Editing a minibinder against a Burkholderiales globin

The target is a globin domain-containing protein from Burkholderiales, or one domain of it: MSPEQIHLVRQSFAQVAPVAAQAGALFYAKLFARDPAIQGLFESSDMHMQARKLLDMIGNAVRLLDHPERLDPALRSLGQRHTGYGVQAAHYDTVGAALLETLSDALGGTFTPATREAWTAMYSHVARTMQAGATLPH

The starting design is an 87-residue minibinder: MSLAEEFGKRYGNKEAFERFAEILERFYSGEISFDERDEELEKLDRELPGSLLDIYEEYSKKNPKVSKSRLYFFQFFMYLALKRLAQ

Predicted starting complex, target first:
């Protein structure tokens, strides 16, 4: 990611952070609409907690975008473990689509084509790095 | 052999496993809230950075109610790992 793309992600995320619980709830609604089978991977009583933690986790990843020497090894390690939780490769694509749609709805006109491209680059990097970790022997 | 003993032989920290189990038992008994549970788990993570995912995986093998929340816990431990790195 370029320094400009990192800036666009950080700037736009700062606008979502005050409404993180609402954005998280919107994300899971869009995710389950795109792939209802994914809903079976989640306990319904946890969904409000799941939504809150998702945005907190994304926020920490956003803070690490200019430190790939820290972020990438952590993503590979987490990706190696993630498959044991029922997450499949196709789920990363569905998650990415739901995330971008959530940001579009939450940010409206401030979700410019350049900001969308920056988030797409970030998510593609995260997803590829976690999936690369998933193929490593443990 | 208990799960704590099995974990202790594999990872060398039976006490950490017992503390994790006690936090979860207090949560499922209604003694502590969701937020209090996560706060206690974060304290334990600070004492033993990066250990909770391994502890959770061993604990969940014999504790079905915890297994039902496995994606939440994975996301939570991912959050903790990234938080440590971002500080």

The binder meets the target mainly through its fifth helix. There, Phe74 and Met78 lie against a largely nonpolar patch formed by target Met57, Leu78, His82, Tyr85 and Met130, while binder Leu71 touches target Leu41 and Phe42. From the fourth helix, Asp54 and Glu57 form salt bridges with target Arg81. All structures and binding changes here are computed predictions, not laboratory measurements.

If you change Met78 to Arg in the starting binder, predicted binding goes down sharply. The methionine rests against target Met57, Leu78 and Met130, and with arginine the binder cannot be placed reliably. Burying a charge among these nonpolar side chains is probably too costly.

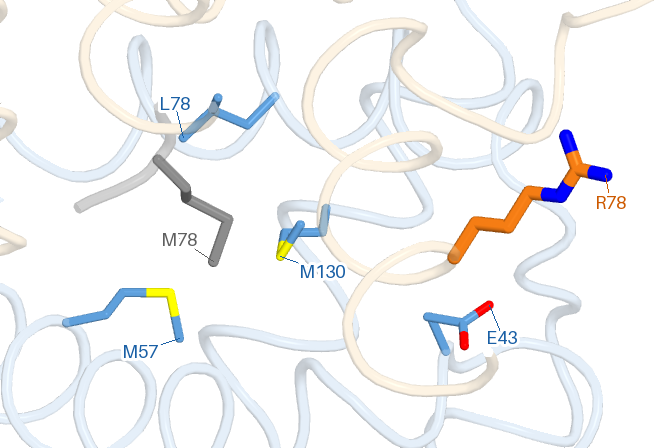
Met78 to Arg, overlaid on the earlier pose, with the old side chain gray, the new one orange, and target residues including Met57, Leu78 and Met130 blue. Each close-up shows one of several predicted models, with close polar atoms joined by dashes; only those that persist from model to model count as bonds in the text.

What Gln75 to Lys does to predicted binding is weaken it. This fifth-helix glutamine hydrogen-bonds to target Tyr28 and touches target Leu54. The variant's placement is uncertain, but a neutral amide plausibly suits this spot better than a longer, charged side chain.

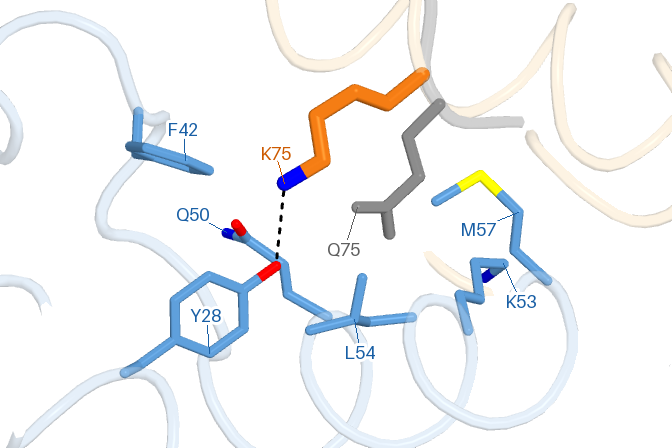
Gln75 to Lys, with target Tyr28 and Leu54.

The binder is changed by Arg46 to Lys, Ser67 to Asp, Phe76 to Leu and Met78 to Arg. What follows for predicted binding is severe impairment. The first two positions have no steady target contact, while Phe76 leans on target Lys53. No dependable complex emerges. Arg78, already damaging alone, could explain the loss.

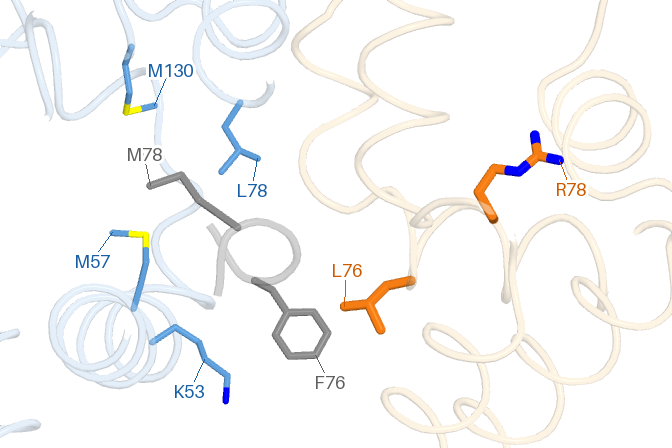
Met78 to Arg and Phe76 to Leu, overlaid on the earlier pose, with target Lys53, Met57 and Leu78.

If you change Phe74 to Gln, modelled binding drops steeply. The ring sits against target Leu78, His82 and Tyr85, and the variant has no well-defined placement. A polar amide probably cannot replace that broad nonpolar face.

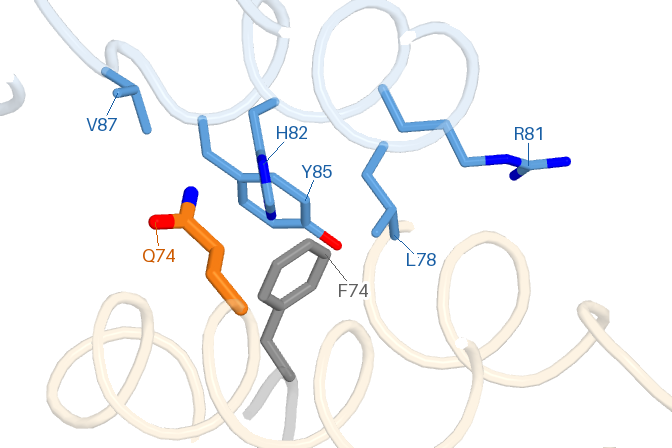
Phe74 to Gln, with target Leu78, His82 and Tyr85.

What Lys68 to Val is predicted to do to binding is weaken it. The lysine, early in the fifth helix, only grazes target Glu43, and the variant's position is uncertain. The contacts do not explain this loss.

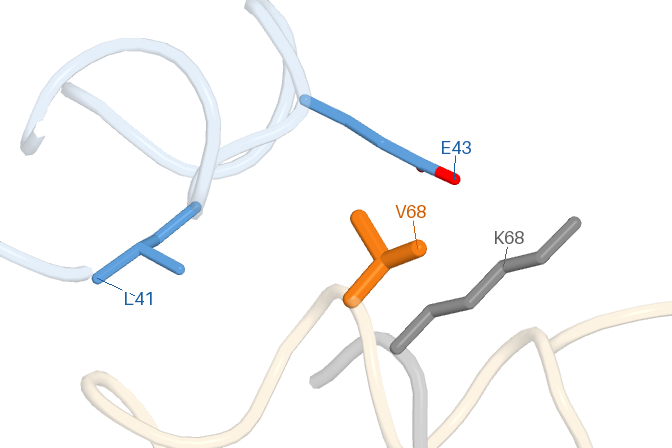
Lys68 to Val, with target Leu41 and Glu43.

The binder is changed by Phe74 to Thr. What follows is a large impairment of computed binding, with no reliable placement. Threonine is probably too short to fill the space beside target Leu78, His82 and Tyr85. Together with glutamine, it suggests a need for nonpolar bulk here.

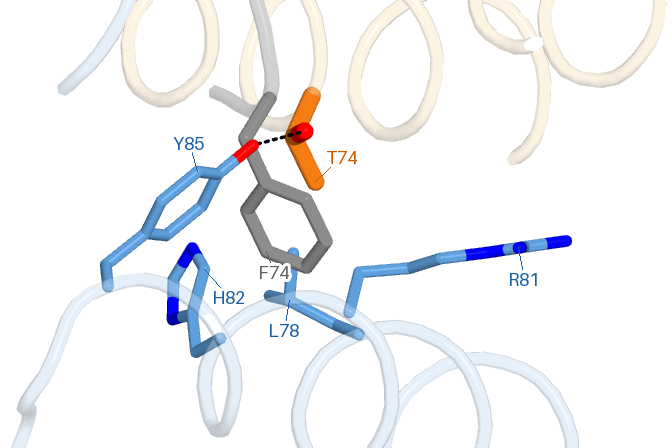
Phe74 to Thr, with target Leu78, His82 and Tyr85.

If you change Tyr72 to Thr, predicted binding goes up greatly. This fifth-helix tyrosine rests on target Gln50. Threonine touches target Phe42, Glu43 and Gln50, and hydrogen-bonds to Gln50 and the Glu43 backbone. Binder Leu71 also reaches target Ile38, so the helix may be settling closer to the target's loop. This becomes the best design so far, and Thr72 is carried forward.

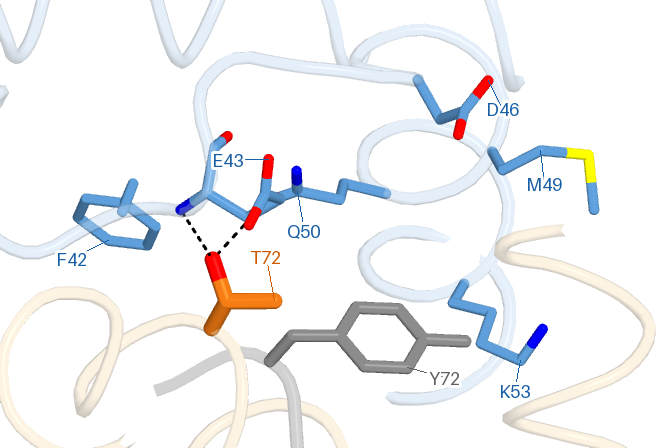
Tyr72 to Thr, with target Phe42, Glu43 and Gln50.

What Arg70 to Met, Leu71 to Tyr, Met78 to Ile and Leu85 to His together do to predicted binding is weaken it greatly. All lie in the binder's fifth helix. Positions 70 and 71 lose their backbone hydrogen bonds with target Leu41, and position 70 also loses its bond to the backbone of target Tyr85. Ile78 keeps methionine's partners, while His85 trades target Leu64 for Ala74. The lost bonds are a plausible cause, but no edit is isolated.

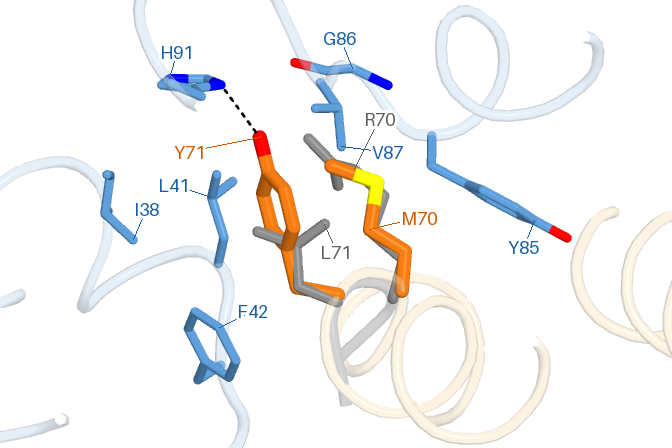
Leu71 to Tyr and Arg70 to Met, with target Leu41, Phe42, Tyr85 and Val87.

The binder is changed by Thr72 to Glu. What follows for modelled binding is impairment. Glutamate keeps threonine's partners and adds bonds to the backbone of target Leu41 and Ser44. However, binder Arg70 loses its bond with target Leu41, and binder Phe34 leaves target Asp46 and Met49. Local gains can evidently accompany a poorer overall fit, and a negative charge may not suit this acidic loop.

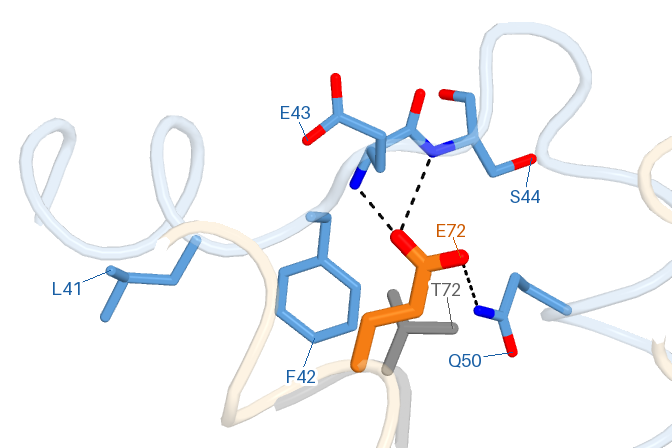
Thr72 to Glu, with target Leu41, Glu43, Ser44 and Gln50.

If you change Phe34 to Val, binding is expected to go down. From the third helix, the ring spans target Glu43, Asp46, Met49 and Gln50. Valine reaches only Asp46, so it probably covers too little of this surface.

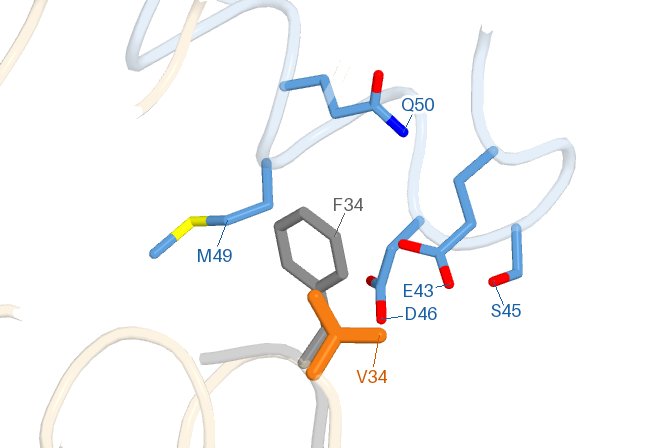
Phe34 to Val, with target Glu43, Asp46, Met49 and Gln50.

What Phe27 to Ile does to computed binding is weaken it. This second-helix ring merely brushes target Glu43, and isoleucine makes no steady contact. Binder Phe34 loses target Glu43 and Gln50, while binder Asp35 and Asp38 find new partners. Phe27 may therefore act indirectly, by positioning the third helix.

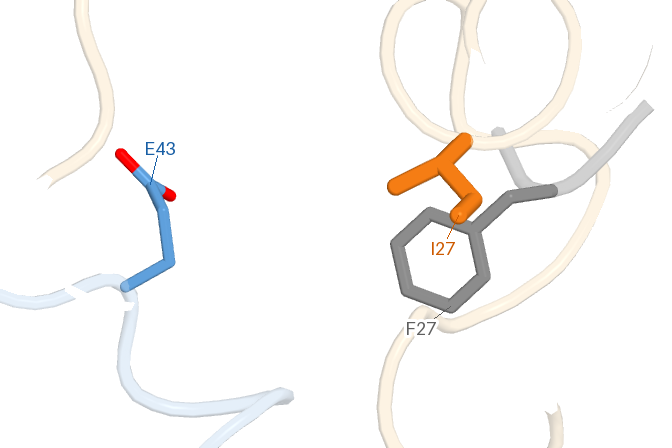
Phe27 to Ile, with target Glu43.

The binder is changed by Leu71 to Thr, Phe76 to Tyr, Tyr79 to Asp and Leu82 to Asn. Predicted binding is severely impaired, and no trustworthy complex forms. Before the edits, Leu71 nestles against target Ile38, Leu41 and Phe42, and Tyr79 against target Lys53, Asp56 and Met57. Making this helix face more polar probably costs packing, and Asp79 might repel target Asp56, but the effects cannot be separated.

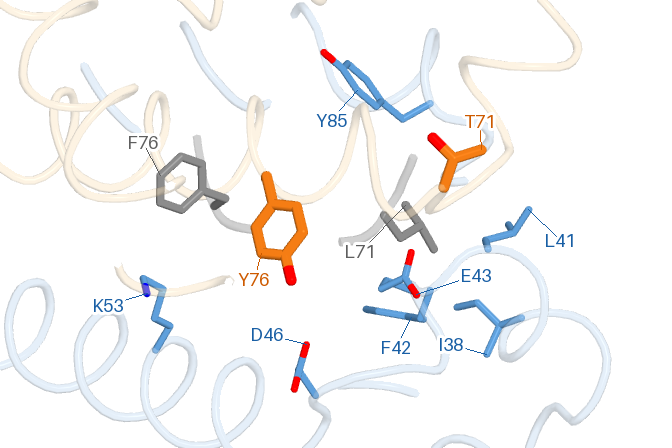
Leu71 to Thr and Phe76 to Tyr, overlaid on the earlier pose, with target Ile38, Leu41, Phe42 and Lys53.

If you change Thr72 to Lys, predicted binding falls sharply. Lysine gains a salt bridge with target Asp46 but gives up the hydrogen bond to target Gln50. As with glutamate, binder Arg70 loses its backbone bond with target Leu41, and binder Phe34 loses some packing. Long side chains of either charge seem to disturb neighbouring contacts.

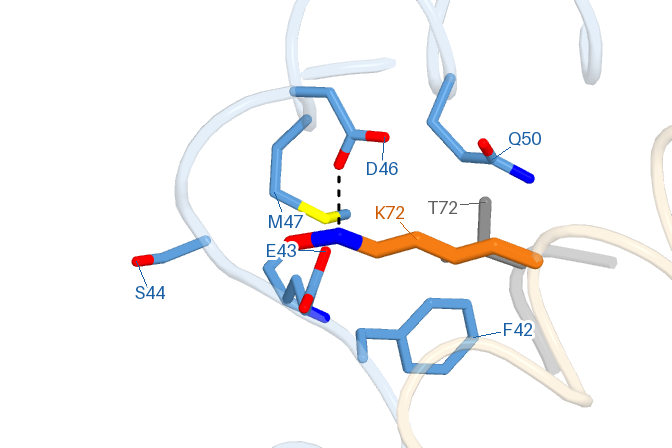
Thr72 to Lys, with target Glu43, Asp46 and Gln50.

What Leu53 to Tyr does to predicted binding is leave it about as is. This fourth-helix position keeps target Arg81 and adds target Tyr85, but binder Glu57 loses its salt bridge and binder Phe74 loses target Leu78. Gains and losses may cancel, and the edit is not kept.

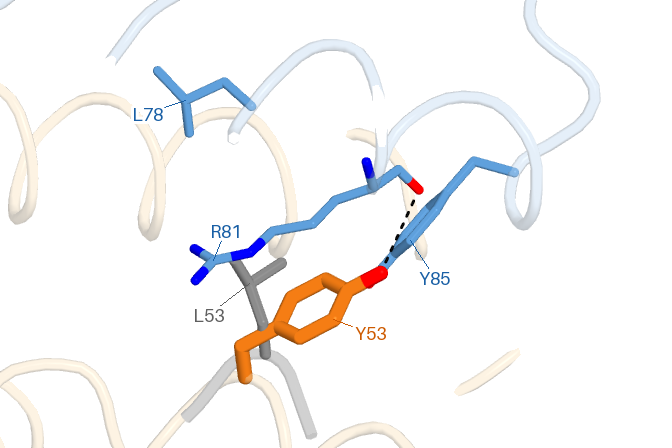
Leu53 to Tyr, with target Leu78, Arg81 and Tyr85.

The binder is changed by Phe34 to Tyr, Phe76 to Val, Met78 to Ile and Tyr79 to Glu. What follows is a large loss of modelled binding, with no reliable placement. The rings at 76 and 79 that cover target Lys53 are gone, and an acid would lie near target Asp56. Either could matter, but no single edit can be blamed.

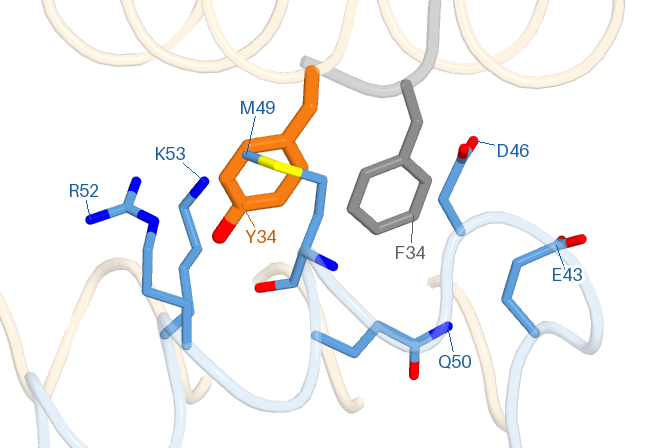
Phe34 to Tyr, overlaid on the earlier pose, with target Glu43, Asp46, Met49 and Gln50.

If you change Leu53 to Met, Thr72 to Met, Phe76 to Met and Leu82 to Ala, computed binding goes down steeply. Methionine lacks both the hydroxyl that Thr72 offers near target Gln50 and the ring that Phe76 lays on target Lys53. Alanine would shrink the light contact around target Ala61 and Leu64. The variant's placement is uncertain, as is each edit's share.

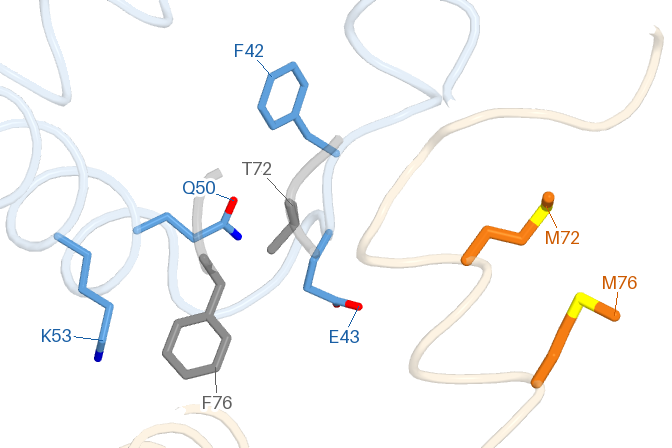
Thr72 to Met and Phe76 to Met, overlaid on the earlier pose, with target Phe42, Gln50 and Lys53.

What Ala16 to Met, Glu57 to Ser, Ser67 to Arg and Thr72 to Tyr together do to predicted binding is strengthen it. Met16, in the second helix, makes no steady target contact. Ser57 gives up the salt bridge with target Arg81, while Arg67 gains a hydrogen bond to the backbone of target Gly84. The restored Tyr72 now touches target Phe42 and Glu43 as well as Gln50, and its backbone bonds with target Leu41. Binder Arg37 also pairs with target Glu43, and binder Leu53 reaches target Leu78. Tyrosine's fit apparently depends on its surroundings, though no edit can take sole credit. All four are carried forward in the best design so far.

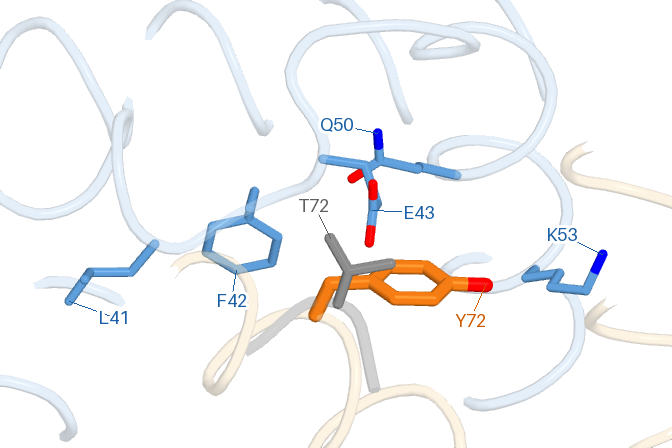
Thr72 to Tyr, with target Leu41, Phe42, Glu43 and Gln50.

The binder is changed by Lys83 to Ile. What follows for predicted binding is severe impairment. The lysine, late in the fifth helix, only skims target Asn60, yet the variant cannot be placed reliably. So slight a contact does not explain the loss.

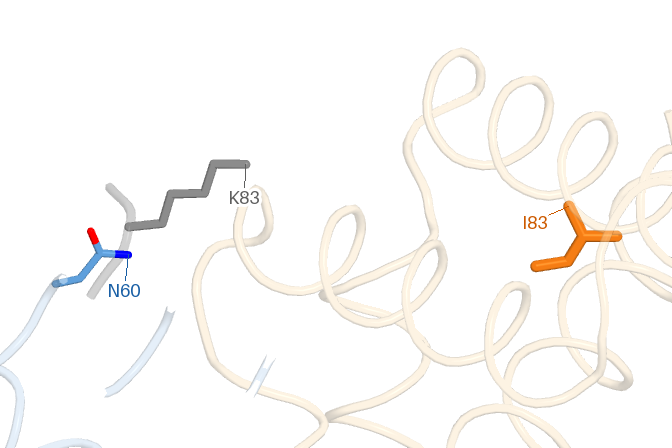
Lys83 to Ile, overlaid on the earlier pose, with target Asn60.

The best design overall differs from the start by Ala16 to Met, Glu57 to Ser and Ser67 to Arg, and is predicted to bind far better, through a confidently modelled interface: MSLAEEFGKRYGNKEMFERFAEILERFYSGEISFDERDEELEKLDRELPGSLLDIYSEYSKKNPKVRKSRLYFFQFFMYLALKRLAQ

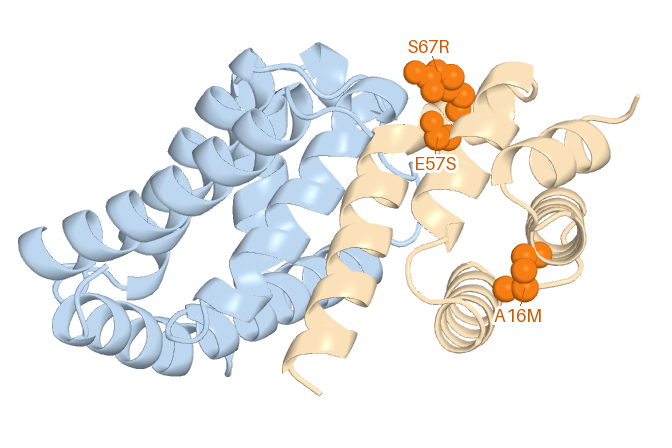
The final complex, with the target pale blue, the binder pale orange and side chains that differ from the start as orange spheres.

The predictions favor a binder whose fifth helix presents nonpolar side chains: Phe74 against target Leu78, His82 and Tyr85, Met78 against target Met57 and Met130, and, on the weaker evidence of combined edits, Leu71, Phe76 and Tyr79. They also favor neutral Gln75 beside target Tyr28, a broad ring at binder position 34, and hydrogen bonds to the target backbone at Leu41, Gly84 and Tyr85. Binder position 72 takes threonine or, in a suitable context, tyrosine, and position 53 accepts leucine or tyrosine. They disfavor charge at binder positions 72 and 78, lysine at 75 and polar replacements at 74, and they caution against treating lightly contacting binder residues such as Phe27, Lys68 and Lys83 as free to change.